# Side-chain replacements in a nanobody directed at ribosomal protein bS6

The site on small ribosomal subunit protein bS6 from Anaerolineae posed a mixed chemical problem. A binder had to cover leucines, isoleucines and aromatic rings spread over strands, a helix and a loop, while accommodating the charged side chains among them. All structures and outcomes here came from computational prediction, and no binding was measured.

Target sequence: MRTYELTFIVATDVNEEELNGVVSQVQGWVEESSGKVVKTDHWGRRRLAYSIAEFNEGHYVSLDCELEQKALPELERNLKLAAHMLRYLLIRVGE

Starting nanobody: QVQLVESGGGLVQPGRSLRLSCAASGYTFIAFYDAWYRQAPGKQRELVASIDSDGRTEYADSVKGRFTISRDNGKNTVYLQMNSLKPEDTAVYYCNVGLGLYWGQGTQVTVSS

Residues were numbered sequentially along each chain, without an antibody numbering scheme. In the starting model, the binder's CDR1 ran along the target strand from Tyr88 to Val93, making backbone hydrogen bonds with Leu90 and Arg92. CDR3 lay against an adjacent surface that included target Ile9, Trp43 and Tyr60. Each variant was built on the best design so far and compared with it.

## p.Asn96Tyr

Binder Asn96, in CDR3, made only marginal contact with target Ala49. Replacing it with tyrosine left the ranking essentially unchanged, and the starting design was kept. The ring packed against Ala49, but binder Trp103 lost its contact there, and binder Asp54 came close to the like charge of target Glu76. Gains and losses may have cancelled.

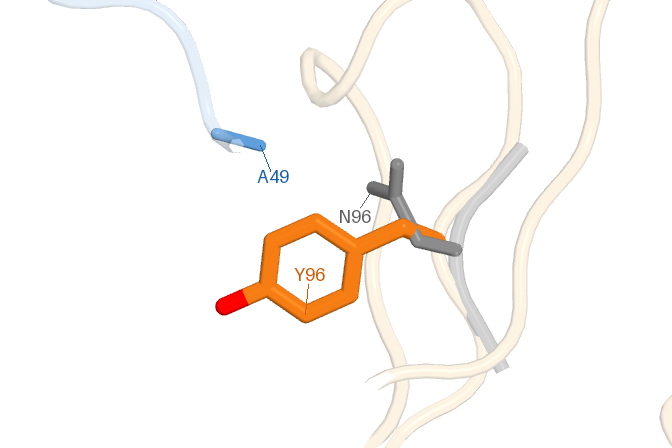
Close-up of p.Asn96Tyr with target Ala49, showing the old side chain in gray, the new one in orange and the target in blue. Only one of the repeated predictions is pictured each time, with dashes for its possible hydrogen bonds; a bond that most other predictions lack is treated as absent in the text.

## p.Tyr33Trp + p.Ser53Arg + p.Gly98Trp

In the binder, Tyr33 (CDR1) rested against target Tyr50 and Arg87, while Ser53 (CDR2) grazed target Glu76 and Gly98 (CDR3) grazed Leu89. This variant ranked worse and was dropped. It could not be placed reliably on the target. All three replacements added bulk, so crowding was plausible, but none could be singled out.

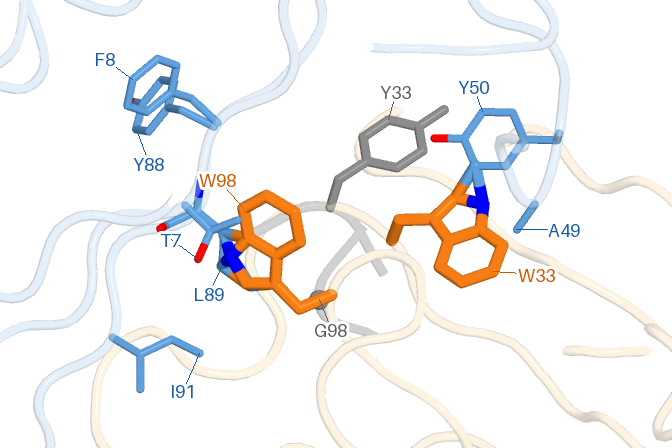
Close-up of p.Tyr33Trp + p.Gly98Trp with target residues including Tyr50, Tyr88 and Leu89.

## p.Tyr33Asp

Aspartate took the place of binder Tyr33, whose ring lay against target Tyr50 and Arg87. Predicted affinity rose, and this became the best design so far. Asp33 formed a salt bridge with Arg87 and a hydrogen bond with Tyr50. New backbone hydrogen bonds also joined binder Gly26 to target Gly94 and binder Leu99 to target Ala49, although some packing was lost. A carboxylate probably complemented the positive arginine better than a ring had.

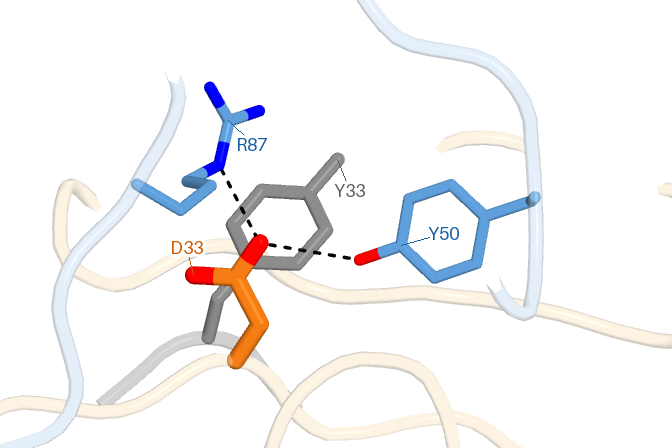
Close-up of p.Tyr33Asp with target Tyr50 and Arg87.

## p.Tyr27Asn + p.Ala35Tyr + p.Leu101Ser

Binder Tyr27 (CDR1) covered target Ile91 and Val93, Ala35 (CDR1) met target Tyr50, and Leu101 (CDR3) touched target Thr7 and Trp43. With all three replaced, the design ranked far worse and was discarded. The model found no dependable binding arrangement. Lost nonpolar contact at positions 27 and 101, or crowding at 35, could have been responsible.

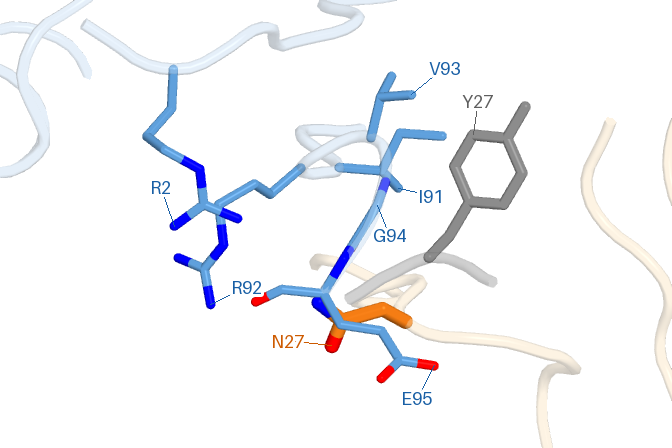
Close-up of p.Tyr27Asn, with the variant superposed on the earlier design's pose, near target Ile91, Arg92 and Val93.

## p.Ala31Trp

Binder Ala31, in CDR1, touched target Tyr88 and hydrogen-bonded to Leu90 through the backbone. Tryptophan here raised predicted affinity and was carried forward. It kept those interactions, packed against target Leu90, and reached Leu72, Leu75, Glu76 and Leu79 on the helix, also hydrogen-bonding to Glu76. The indole apparently filled a largely nonpolar space between helix and strand that a methyl group could not span.

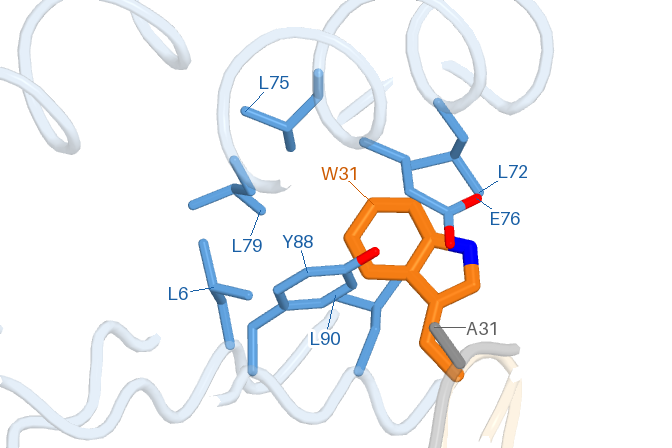
Close-up of p.Ala31Trp with target Leu72, Leu75, Glu76, Leu79, Tyr88 and Leu90.

## p.Phe32Tyr

The neighboring binder residue, Phe32, only brushed target Leu89. The tyrosine variant ranked about level and was not adopted. Its contact with Leu89 was equally faint, and the added hydroxyl found no partner on the target, which probably explained the indifference.

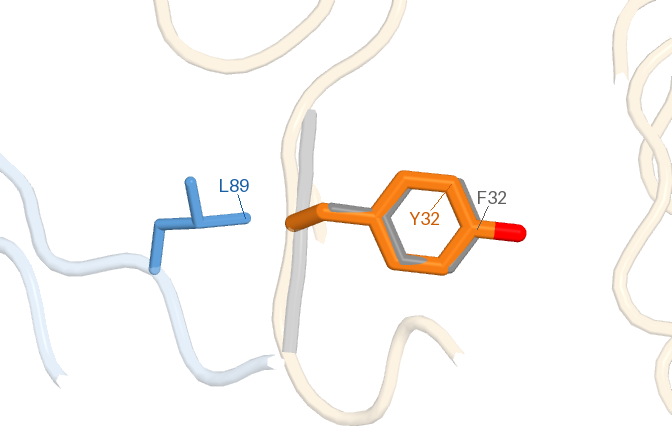
Close-up of p.Phe32Tyr with target Leu89.

## p.Ile30Tyr

Binder Ile30, in CDR1, paired its backbone with target Leu90 and packed against Leu90 and Arg92. Predicted affinity fell with tyrosine, so isoleucine stayed. Tyr30 kept the Leu90 interactions and traded packing against Arg92 for a hydrogen bond, and binder Thr28 gained a hydrogen bond to that arginine. However, binder Trp31 lost its backbone bond to Leu90, and Thr28 lost its bond to the backbone of target Gly94. The larger ring may have disturbed the strand pairing.

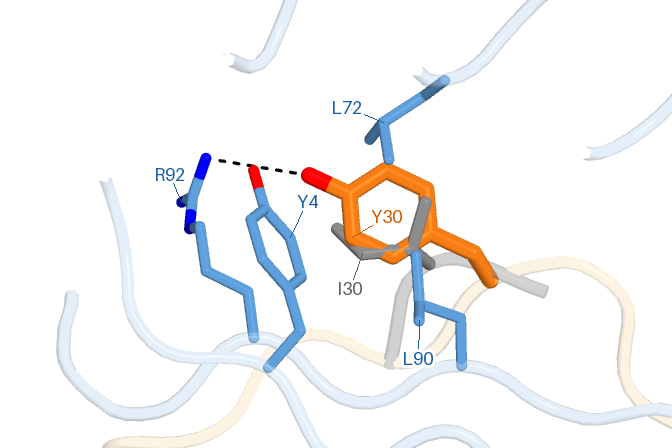
Close-up of p.Ile30Tyr with target Tyr4, Leu72, Leu90 and Arg92.

## p.Tyr27Arg

Arginine replaced binder Tyr27, which lay over target Ile91 and Val93. Predicted affinity held roughly steady, and the replacement was not retained. Arg27 still touched Ile91 and formed a salt bridge with target Glu5, but it left Val93. Binder Tyr102 lost its hydrogen bond to Glu5, while binder Gly26 and Thr28 lost theirs to target Gly94. The new charge pair seemed merely to offset these losses.

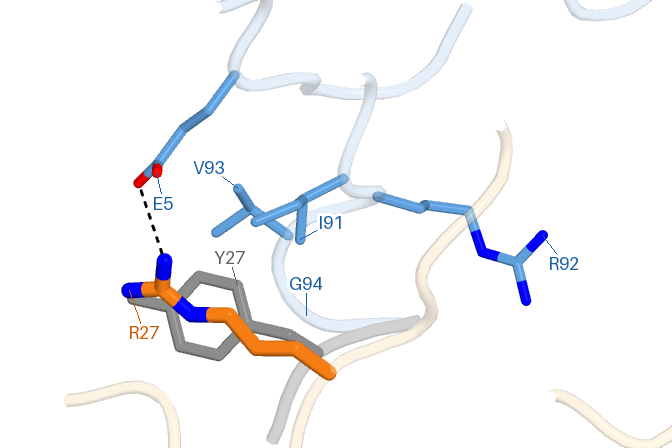
Close-up of p.Tyr27Arg with target Glu5, Ile91, Val93 and Gly94.

## p.Ile30Lys + p.Trp31Val + p.Leu101Tyr

Binder Ile30 lay along target Leu90 and Arg92, Trp31 bridged the target's helix and strand, and Leu101 contacted target Thr7, Trp43 and Tyr60. The combination ranked far worse and was set aside. No credible complex was obtained. Removing the indole was a likely contributor, as was placing a positive lysine near Arg92, but their effects were not separated from that of Tyr101.

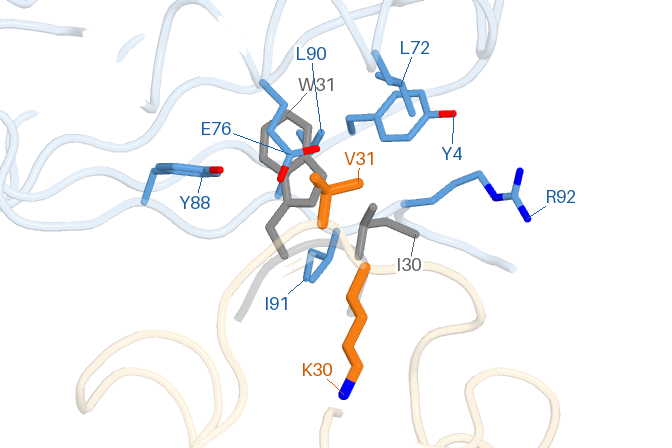
Close-up of p.Ile30Lys + p.Trp31Val with target residues including Leu72, Glu76, Leu90 and Arg92.

## p.Gly98Arg

Binder Gly98, in CDR3, made slight contact with target Ile9 and Tyr60. Arginine lowered predicted affinity, and glycine was kept. Arg98 formed a salt bridge with target Glu5, hydrogen-bonded to Thr7 and packed against Thr7, Leu89 and Ile91. Meanwhile, binder Leu99 lost contact with target Leu48 and Ile52, and binder Thr28 lost its bond to target Gly94. Making room for the long side chain may have displaced more useful interactions.

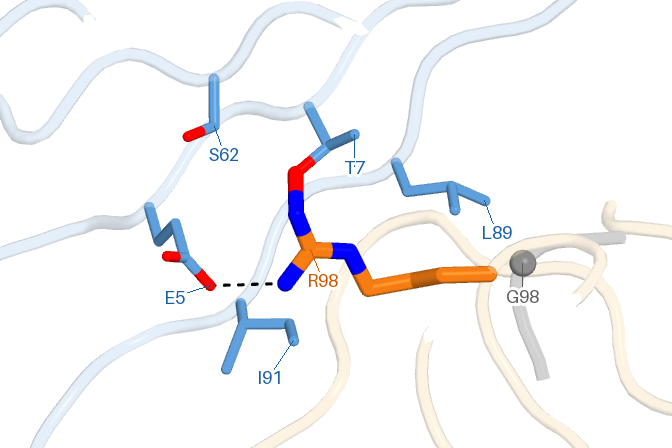
Close-up of p.Gly98Arg with target Glu5, Thr7, Leu89 and Ile91.

## p.Trp31Phe

Phenylalanine replaced binder Trp31, which spanned the target's helical leucines, Tyr88 and Leu90 and hydrogen-bonded to Glu76. The variant ranked worse and was not kept. Phe31 packed against the same residues and preserved the backbone bond, but could not donate a hydrogen bond to Glu76. The contacts from binder Thr28 to target Gly94 and binder Leu99 to target Leu48 also lapsed. The indole NH, and perhaps the larger ring, appeared to matter.

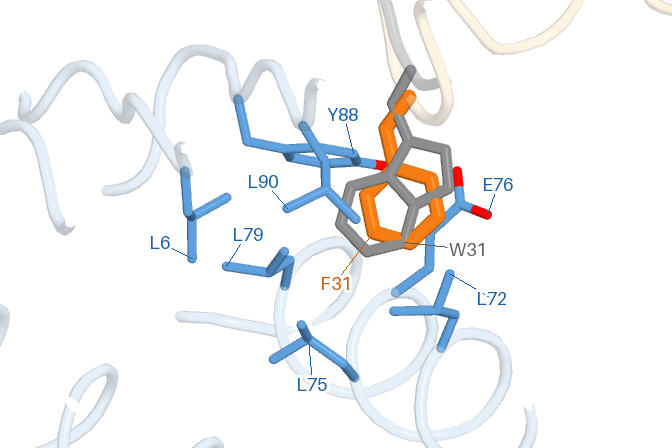
Close-up of p.Trp31Phe with target Leu72, Leu75, Glu76, Leu79, Tyr88 and Leu90.

## p.Trp31Asn

Binder Trp31, lodged between the target helix and Tyr88 and Leu90, was next replaced by asparagine. Predicted affinity fell, leaving the best design so far unchanged. Asn31 touched and hydrogen-bonded to Tyr88 and kept the backbone bond to Leu90, but no longer reached the helix. A new salt bridge from binder Asp52 to target Arg87 did not compensate. The small polar side chain probably left the leucines uncovered.

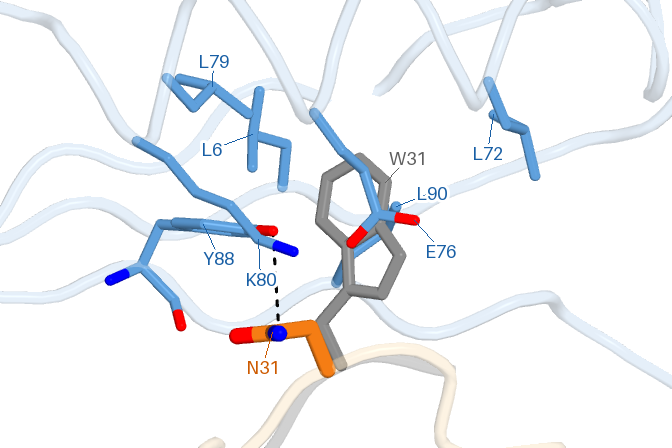
Close-up of p.Trp31Asn with target residues including Leu72, Glu76, Tyr88 and Leu90.

## p.Asp33Thr + p.Leu99Tyr + p.Gly100Ser

Binder Asp33 engaged target Arg87 and Tyr50. In CDR3, Leu99 sat among target Ile9, Leu48, Tyr50, Ile52 and Arg87, with backbone bonds to Ala49 and Tyr60, and Gly100 skimmed target Arg46 and Ala49. Replacing the three together gave a far worse ranking, and the variant was abandoned. Its position on the target was uncertain. Loss of the negative charge or crowding in CDR3 could each have contributed.

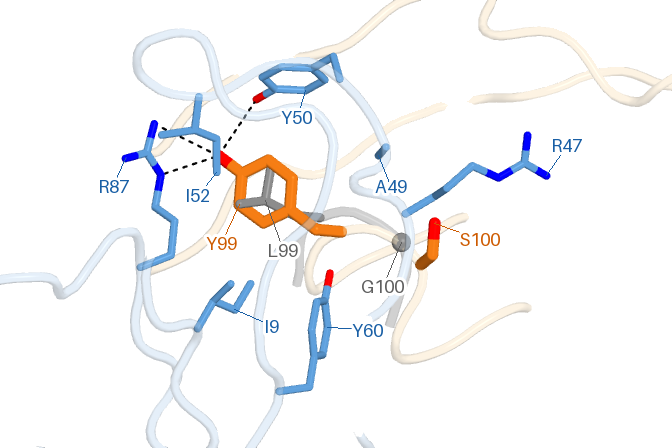
Close-up of p.Leu99Tyr + p.Gly100Ser with target residues including Ile9, Ala49, Tyr50, Ile52 and Arg87.

## p.Phe32Tyr + p.Leu99Met + p.Leu101Ala

Binder Phe32 grazed target Leu89, Leu99 occupied the patch formed by target Ile9, Leu48, Tyr50, Ile52 and Arg87, and Leu101 touched target Thr7, Trp43 and Tyr60. This variant ranked better, and all three replacements were carried forward.

Tyr32 still made little contact. Met99 kept the backbone bonds and all the leucine's packing partners except Ile9. Ala101 touched only Trp43, which binder Tyr102 now contacted as well. Because p.Phe32Tyr alone had been neutral, the gain more likely involved CDR3, where a flexible methionine and a smaller neighbor may have eased the fit. Neither was tested alone.

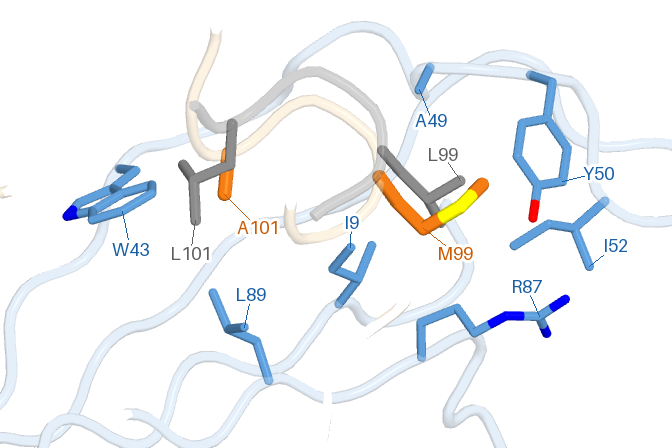
Close-up of p.Leu99Met + p.Leu101Ala with target residues including Trp43, Tyr50, Ile52 and Arg87.

## p.Asp33Tyr

This replacement restored the original tyrosine at binder position 33, where aspartate formed a salt bridge with target Arg87. Predicted affinity fell sharply, and Asp33 was retained. Tyr33 merely packed against the arginine. Binder Trp31 gained contact with target Leu6, while binder Met99 lost target Leu48. Together with the earlier replacement in the opposite direction, this supported the charge pair as an important interaction.

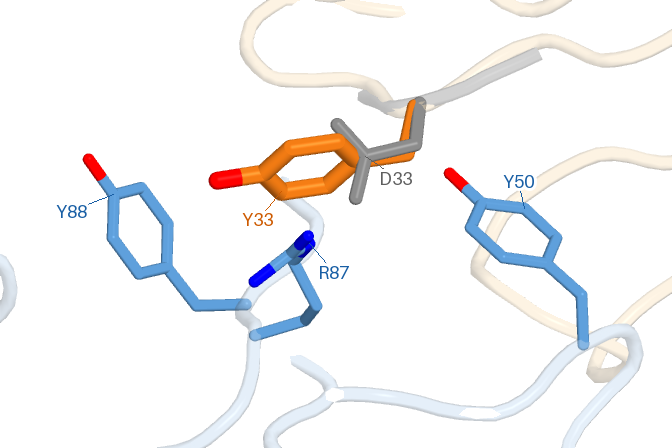
Close-up of p.Asp33Tyr with target Tyr50, Arg87 and Tyr88.

## p.Val97Pro

Binder Val97, in CDR3, had only glancing contact with target Leu89. The proline variant ranked far worse and was rejected. Pro97 made the same faint contact, but binder Met99 lost target Leu48 and its backbone bond to Ala49, meeting Thr7 and Tyr60 instead. Binder Thr28 also lost its bond to target Gly94. Proline restricts the backbone and lacks an amide hydrogen, so it probably reshaped the loop.

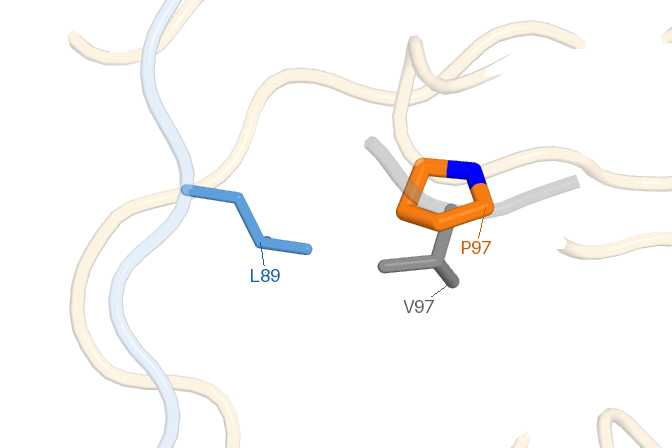
Close-up of p.Val97Pro with target Leu89.

## p.Ser50Thr

Binder Ser50, in CDR2, lay against the target's Tyr50. Threonine made no appreciable difference to the ranking, and serine remained. It touched the same ring, and its extra methyl group appeared to be tolerated without adding anything useful.

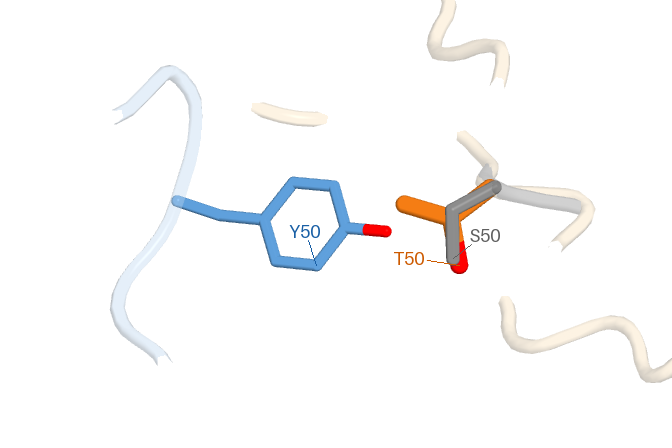
Close-up of binder p.Ser50Thr with target Tyr50.

## p.Trp31Met

Methionine replaced binder Trp31, which contacted target Leu72, Leu75, Glu76, Leu79, Tyr88 and Leu90. Predicted affinity fell, and tryptophan was kept. Met31 preserved the backbone bond and much of the packing, but missed Leu75 and Leu79 and made no hydrogen bond to Glu76. Hydrophobicity alone seemed insufficient without the indole's breadth and donor group.

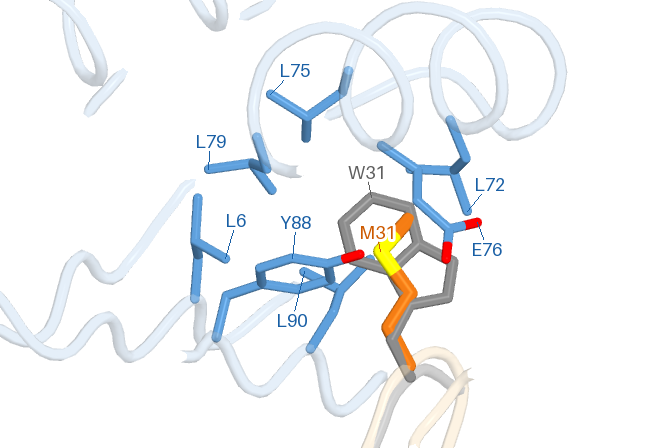
Close-up of p.Trp31Met with target Leu72, Leu75, Glu76, Leu79, Tyr88 and Leu90.

## The resulting design

The best design overall carried p.Ala31Trp + p.Phe32Tyr + p.Tyr33Asp + p.Leu99Met + p.Leu101Ala. It ranked far better than the starting nanobody, and its interface was predicted with confidence.

Final sequence: QVQLVESGGGLVQPGRSLRLSCAASGYTFIWYDDAWYRQAPGKQRELVASIDSDGRTEYADSVKGRFTISRDNGKNTVYLQMNSLKPEDTAVYYCNVGMGAYWGQGTQVTVSS

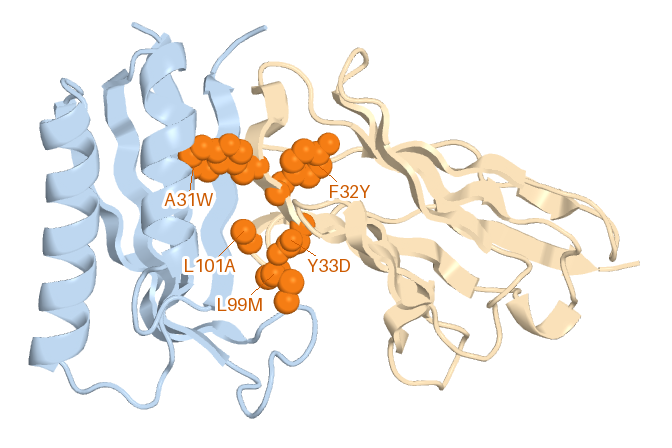
The whole final complex, with the target in pale blue, the binder in pale orange and the side chains that differ from the start as orange spheres.

## What the predictions favored at this site

The predictions favored a CDR1 paired through its backbone with the target strand from Leu90 to Gly94, with isoleucine preferred to tyrosine at binder position 30. Position 31 called for a large aromatic side chain with a hydrogen-bond donor, covering the target's helical leucines and engaging Glu76. Tryptophan outranked alanine, phenylalanine, asparagine and methionine there. Position 33 favored a short, acidic side chain facing target Arg87.

In CDR3, the favored arrangement placed an aliphatic residue at position 99 against target Leu48, Tyr50 and Ile52, with backbone bonds to Ala49 and Tyr60. Methionine there and alanine at 101 were supported only in combination. Binder positions 27, 32, 50 and 96 tolerated the single replacements tried, without benefit.

The predictions argued against proline at binder position 97, arginine at 98, and giving up either the indole at 31 or the negative charge at 33. New salt bridges and hydrogen bonds brought no predicted gain when they came at the expense of existing backbone pairing or nonpolar packing.